A tyrosine on a β strand sits amid the largely hydrophobic binding site of this target, a 20S proteasome chaperone domain-containing protein. The binder is a 78-residue minibinder with three helices. All structures and binding effects described here are computed, and none is measured.

Target sequence: MANQESTSSSRRPIEISFPLPKAPDTRIHLRLTISSTSIILFLTTTVNSDTSSTAPLGSFVYAMPDRLNAGQTLSTPLYTYESSVEFTTRLAKLLARRTKRPVYVGNSISFAGAGMGGTVEEEMEGFKKVVEVVMQEVAED

Starting binder: MTKIEKFLEEIKKFDDILEKLEKANDKFWQIAKDKDPNNLASALEKFKKLIKDLGITDEQGKEIKEKMIKLLDEFLKQ

Predicted structure:
């Protein structure tokens, strides 16, 4: 069987995890694939415990820069989990704007272990950290 | 199996459709770099055709394909 690892090196996933700053029991894990024309990002969380029952992909959103209206983005949920679709859409649109390329984001982050639906502060910090990590990897690619 | 292992397995279910979408997206995005609105409309029609021609057999993949076509149709109506 032929090996194509060298031809797909720009598509090899990057796997990174980090704790939430104000809820260190909760880690965000990302799987990131960067190419010249798109970014594919999958996100989930784990809590310091042995709960490993299911791993749904959550909301899956596609976003792209609007070439006719600079600074604008277009997006559509490709499938939705109602509690996370708004977060996922905001993330996809921001990343599309900043990376100037289409972005796919699958998001199953759960703040359940950090409180009642996650505090606004925890969600904002998680969002900011994900953006920082992704932009760092894009800059280094 | 840990949650992370399950997560990565769920992603693998999409690897094939995502590779096909990325190839279609790459062709579209190379054409779309031109700011001429007529070229962009033509590039969007080509992207829509590429999406329609994807060999997608599972239910999740068919839904993704339909949502992408709907988005591109909405963009073309601008």

That tyrosine, target Y62, meets binder helices 1 and 3. Each round makes replacements in the incumbent, the best binder so far.

## Round 1

What happens when F7→I + L18→I puts two isoleucines into helix 1? Predicted affinity is far lower. Binder F7 rests on target F42, L43, T44 and L57, and binder L18 on target I40, F42 and F60. The variant cannot be placed reliably, but β-branched side chains may fit this surface poorly.

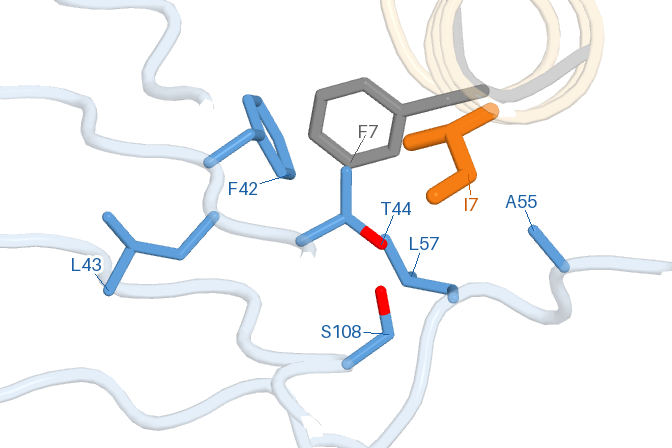
Binder F7→I near target F42, T44 and L57, with the old side chain gray, the new one orange and target residues blue. Here and below, any dashes link polar atoms that lie close in one sampled model; the text follows the consensus of the predictions, so the two can differ.

## Round 2

How does L40→T + M68→W fare? It is predicted to destabilize the complex, and its binding geometry is uncertain. Binder L40 originally touches target L68, while binder M68 lies against target Y62 and L78. Threonine offers less hydrophobic surface, and tryptophan may be too bulky.

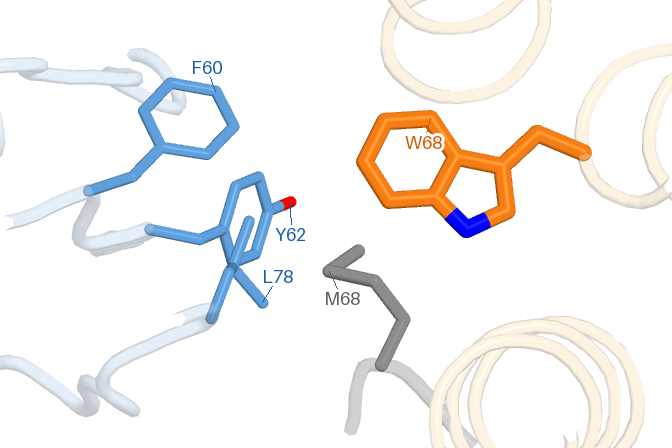
Binder M68→W, overlaid on the incumbent's pose, near target F60, Y62 and L78.

## Round 3

What does F7→E + Q78→Y do? It sharply lowers predicted affinity. No dependable pose emerges, but glutamate would bring a charge to the hydrophobic patch around target F42 and L57. Binder Q78 only grazes the target, so its replacement seems the less likely cause.

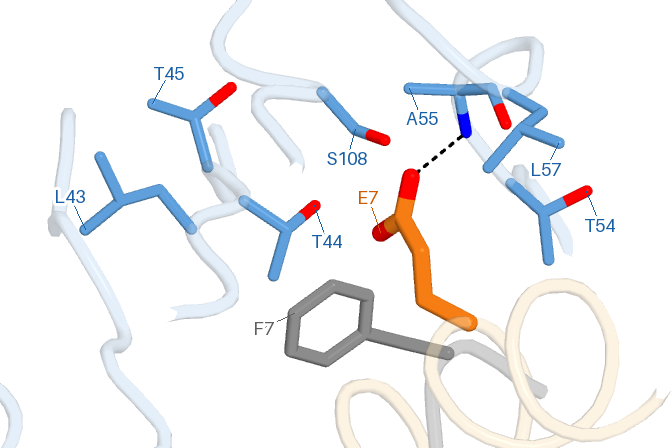
Binder F7→E near target L43, T44 and L57.

## Round 4

Which way does E22→Y + L71→Q move predicted affinity? It falls, and the variant's placement is unclear. Binder E22 makes little contact, whereas L71 sits against target Y62, S75 and T76. A polar glutamine may be a poor substitute for that packing.

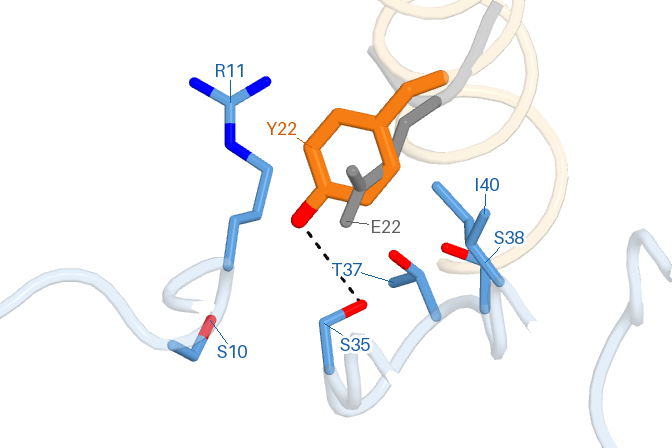
Binder E22→Y near target S35, S38 and I40.

## Round 5

What follows from K33→W + F47→L? The pair is predicted to destabilize the complex. Binder K33 only brushes target R67, as binder F47 does target Y62. With no trustworthy pose for the variant, these faint contacts leave the loss unexplained.

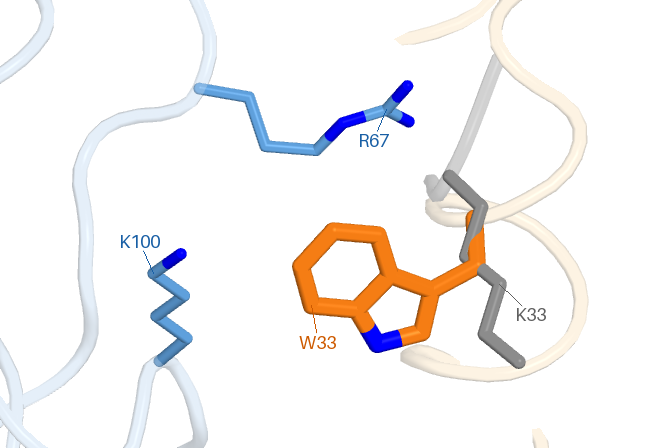
Binder K33→W near target R67 and K100.

## Round 6

How does the complex respond to F7→L + L72→K? Predicted affinity drops steeply, and no clear binding mode appears. Leucine stays hydrophobic but lacks the flat ring that lay on target T44 and its neighbours. Binder L72 scarcely reaches target M64, though lysine there might disturb the binder's own packing.

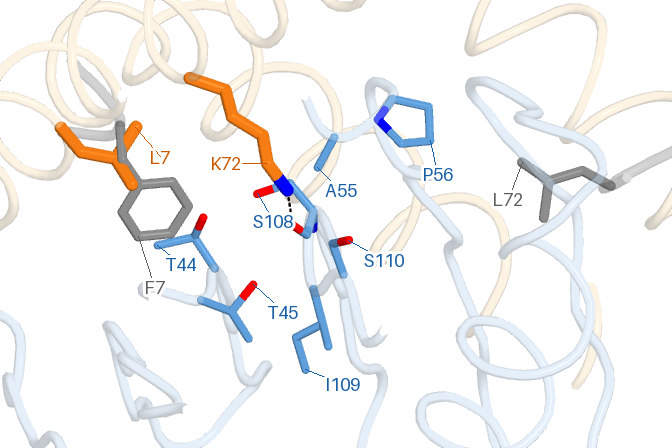
Binder F7→L + L72→K with target T44, A55, P56 and S108.

## Round 7

What comes of I11→K + K67→R? Predicted affinity is lower. The binder's new arginine keeps contact with target L78 and adds a hydrogen bond to the backbone of target P77. However, binder I11 had packed against target R31 and F42, and lysine now puts a positive charge beside R31. Repulsion and lost packing plausibly outweigh the new bond.

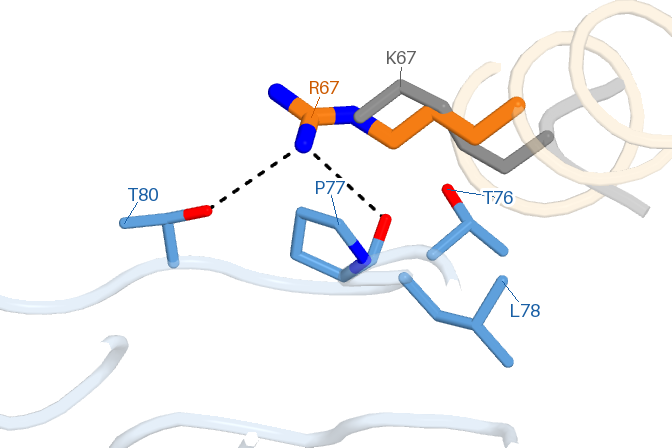
Binder K67→R near target T76, P77 and L78.

## Round 8

What is the effect of E22→S + L71→F? It is predicted to stabilize the complex greatly, and both replacements enter the incumbent. Binder F71 keeps leucine's contacts with target Y62, S75 and T76 and extends to M64 and L74. Binder E63 also gains contact with target Y79. Since binder S22 remains peripheral, the broader ring is the likelier cause, although neither replacement is tested alone.

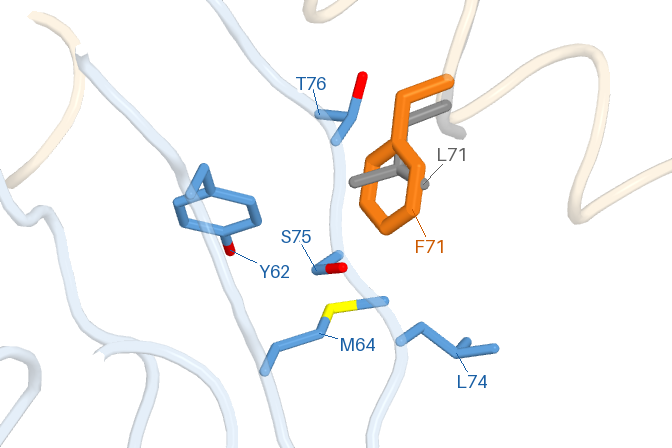
Binder L71→F near target Y62, M64, L74, S75 and T76.

## Round 9

How does T2→S + N25→H compare with this incumbent? Its predicted affinity is lower. Binder position 2 has no lasting target contact either way. Histidine at 25 retains the hydrogen bond to target Y62 but loses the one to the backbone of target T37, suggesting that asparagine's amide fits better. Binder F7 and E10 also lose contact with target L57.

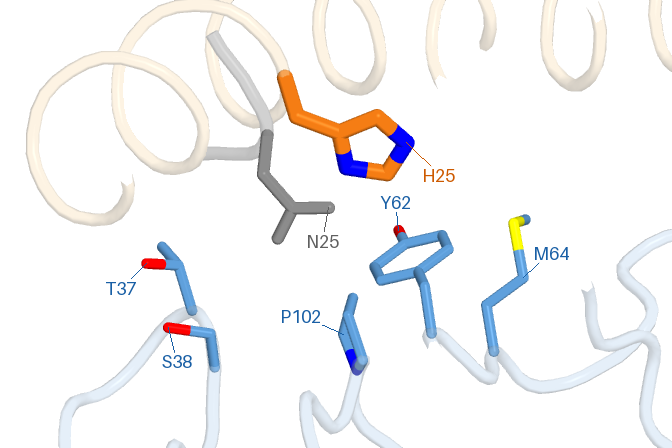
Binder N25→H near target T37, Y62 and P102.

## Round 10

And what about F14→Y + N25→H? This pair is predicted to destabilize the complex. Binder Y14 keeps target L57 and F60 but loses F42. Binder H25 adds packing against target Y62 and Y104, yet again lacks the bond to the T37 backbone. The added packing apparently does not cover the losses.

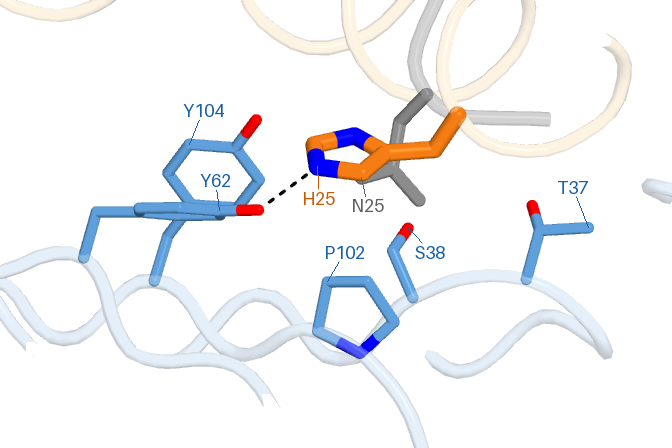
Binder N25→H near target T37, Y62, P102 and Y104.

## Round 11

Where does F7→R + W29→Y leave predicted affinity? It ends far lower, with the pose unresolved. Arginine would carry charge into a hydrophobic patch. Binder W29 spans target P65, R67, R101 and P102, a surface that the smaller tyrosine may cover less fully.

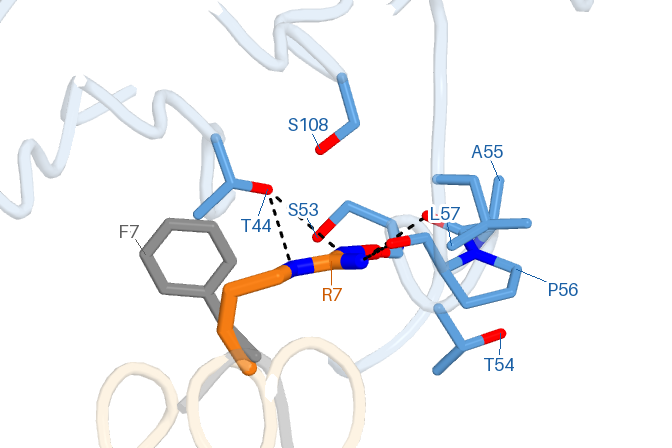
Binder F7→R near target T44, A55 and L57.

## Round 12

What happens when F7→I + M68→W are combined? They are predicted to destabilize the complex severely. Each has appeared in an earlier losing pair, and again no reliable pose results. Removing the ring beside target F42 and adding bulk beside target Y62 and L78 could both contribute.

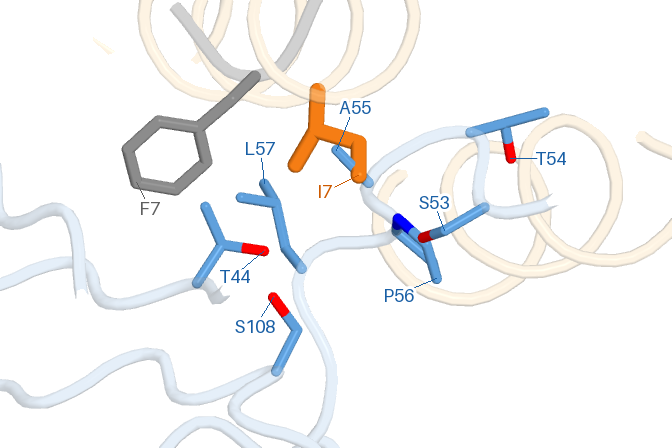
Binder F7→I, overlaid on the incumbent's pose, near target T44, A55 and L57.

## Round 13

How does the binder do with F28→L + F47→R? Predicted affinity is much lower. Binder F28 leans on target M64, a contact that leucine fails to maintain. Arginine at 47 makes no sustained target contact and might unsettle the helical bundle. Binder N25 also loses its hydrogen bond to the target T37 backbone while gaining one to target Y104.

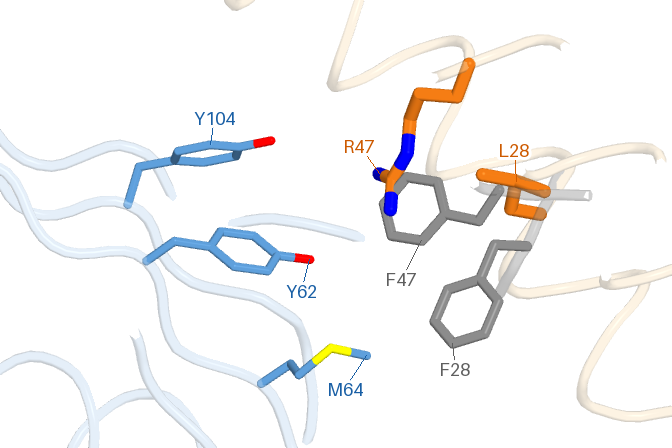
Binder F28→L + F47→R with target Y62, M64 and Y104.

## Round 14

What does F14→A + L21→Y bring? It brings a large fall in predicted affinity. Alanine gives up binder F14's contacts with target F42, L57 and F60, probably leaving a gap. Binder Y21, despite its size, only skims target Y104, against which leucine had packed.

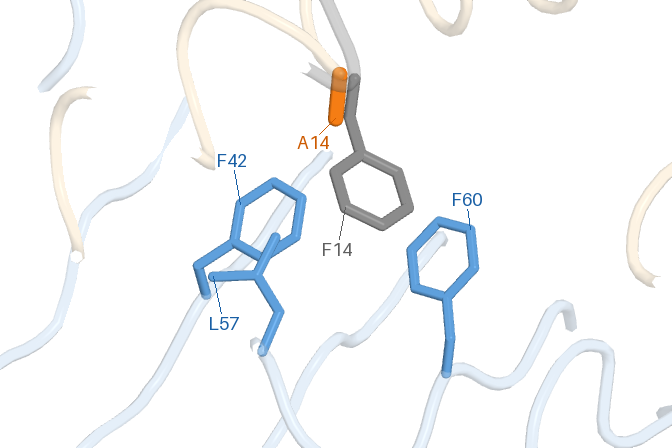
Binder F14→A near target F42, L57 and F60.

## Round 15

How does K33→R + I64→Q turn out? It is predicted to destabilize the complex strongly, leaving the binder's position uncertain. Binder K33 bonds to target R67 through its backbone, which arginine could also do. Suspicion therefore falls on binder Q64, which puts a polar amide where isoleucine met target F60 and L78.

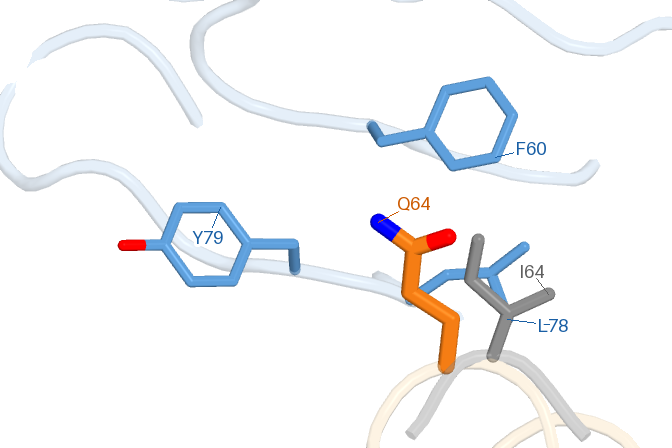
Binder I64→Q near target F60, L78 and Y79.

## Round 16

What do the two rings of I64→F + M68→F do? They lower predicted affinity. Both positions keep their target partners, and binder F68 adds target Y104. Elsewhere, binder L18 loses target F60, binder L40 loses target L68, and binder K33 loses its bond to target R67. The extra bulk may shift the wider fit.

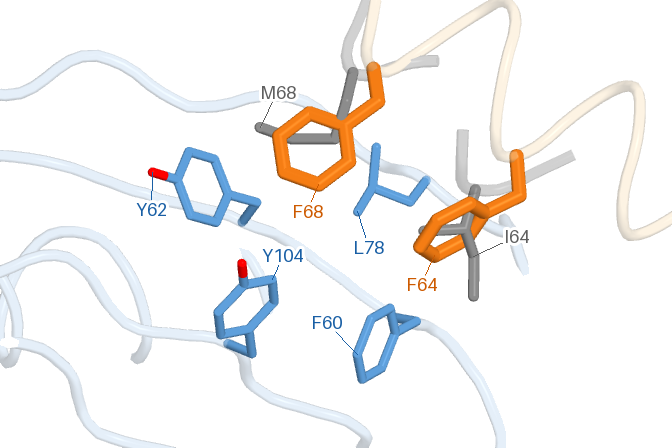
Binder I64→F + M68→F near target F60, Y62, L78 and Y104.

## Round 17

What results from E19→V + I64→Q? Predicted affinity is far lower, and the complex cannot be modelled with confidence. Binder E19 has no persistent target contact. A second large loss involving binder Q64 supports, without proving, a need for nonpolar packing against target F60 and L78.

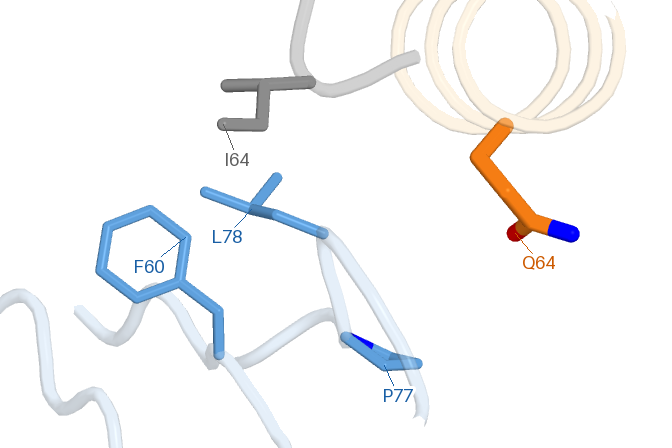
Binder I64→Q, overlaid on the incumbent's pose, near target F60, P77 and L78.

## Round 18

How do the two histidines of F7→H + K67→H fare? They are predicted to stabilize the complex, and this variant becomes the incumbent. Binder H67 stays against target L78 and adds a hydrogen bond to its backbone. Binder H7 keeps target T44 and gains A55, but gives up F42, L43 and L57. Its flat ring may make it tolerable while the new bond supplies the gain, though the two effects cannot be separated.

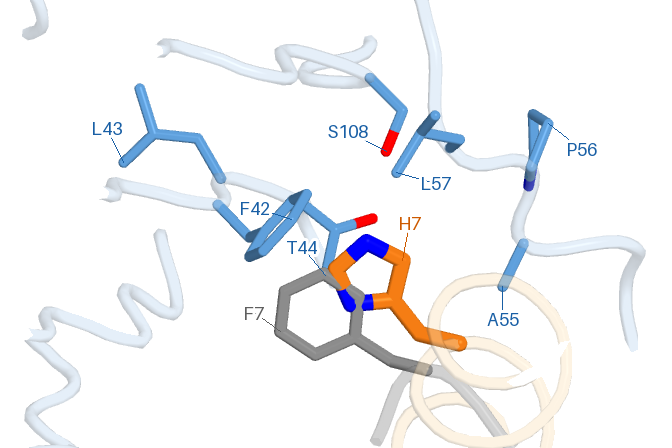
Binder F7→H near target F42, T44, A55 and L57.

## What this target wants

The best design carries F7→H + E22→S + K67→H + L71→F. Its predicted affinity is far higher than the starting binder's, and its interface is modelled with confidence.

Final binder: MTKIEKHLEEIKKFDDILEKLSKANDKFWQIAKDKDPNNLASALEKFKKLIKDLGITDEQGKEIKEHMIKFLDEFLKQ

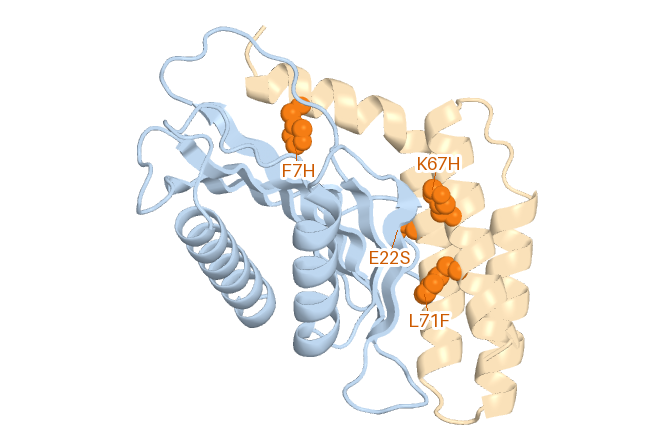
The whole final complex, with the target pale blue, the binder pale orange and side chains that differ from the start as orange spheres.

On binder helix 3, the predictions favor phenylalanine at 71 against target Y62, M64 and L74, and histidine at 67 bonding to the target L78 backbone. Binder positions 64 and 68 suit medium-sized nonpolar side chains, isoleucine and methionine, over target F60, Y62 and L78.

On helix 1, they favor a flat ring at 7 near target T44, and hydrophobic I11, F14 and L18 across target F42, L57 and F60. Further along, they favor binder N25 for its hydrogen bond to target Y62, binder F28 against target M64, and binder W29 over target P65 and P102.

Because every replacement comes in a pair, these preferences are inferences. The predictions argue against charged or aliphatic side chains at binder position 7, positive charge beside target R31, glutamine at binder 64 or 71, smaller side chains at 14 or 28, and extra bulk at 64 and 68.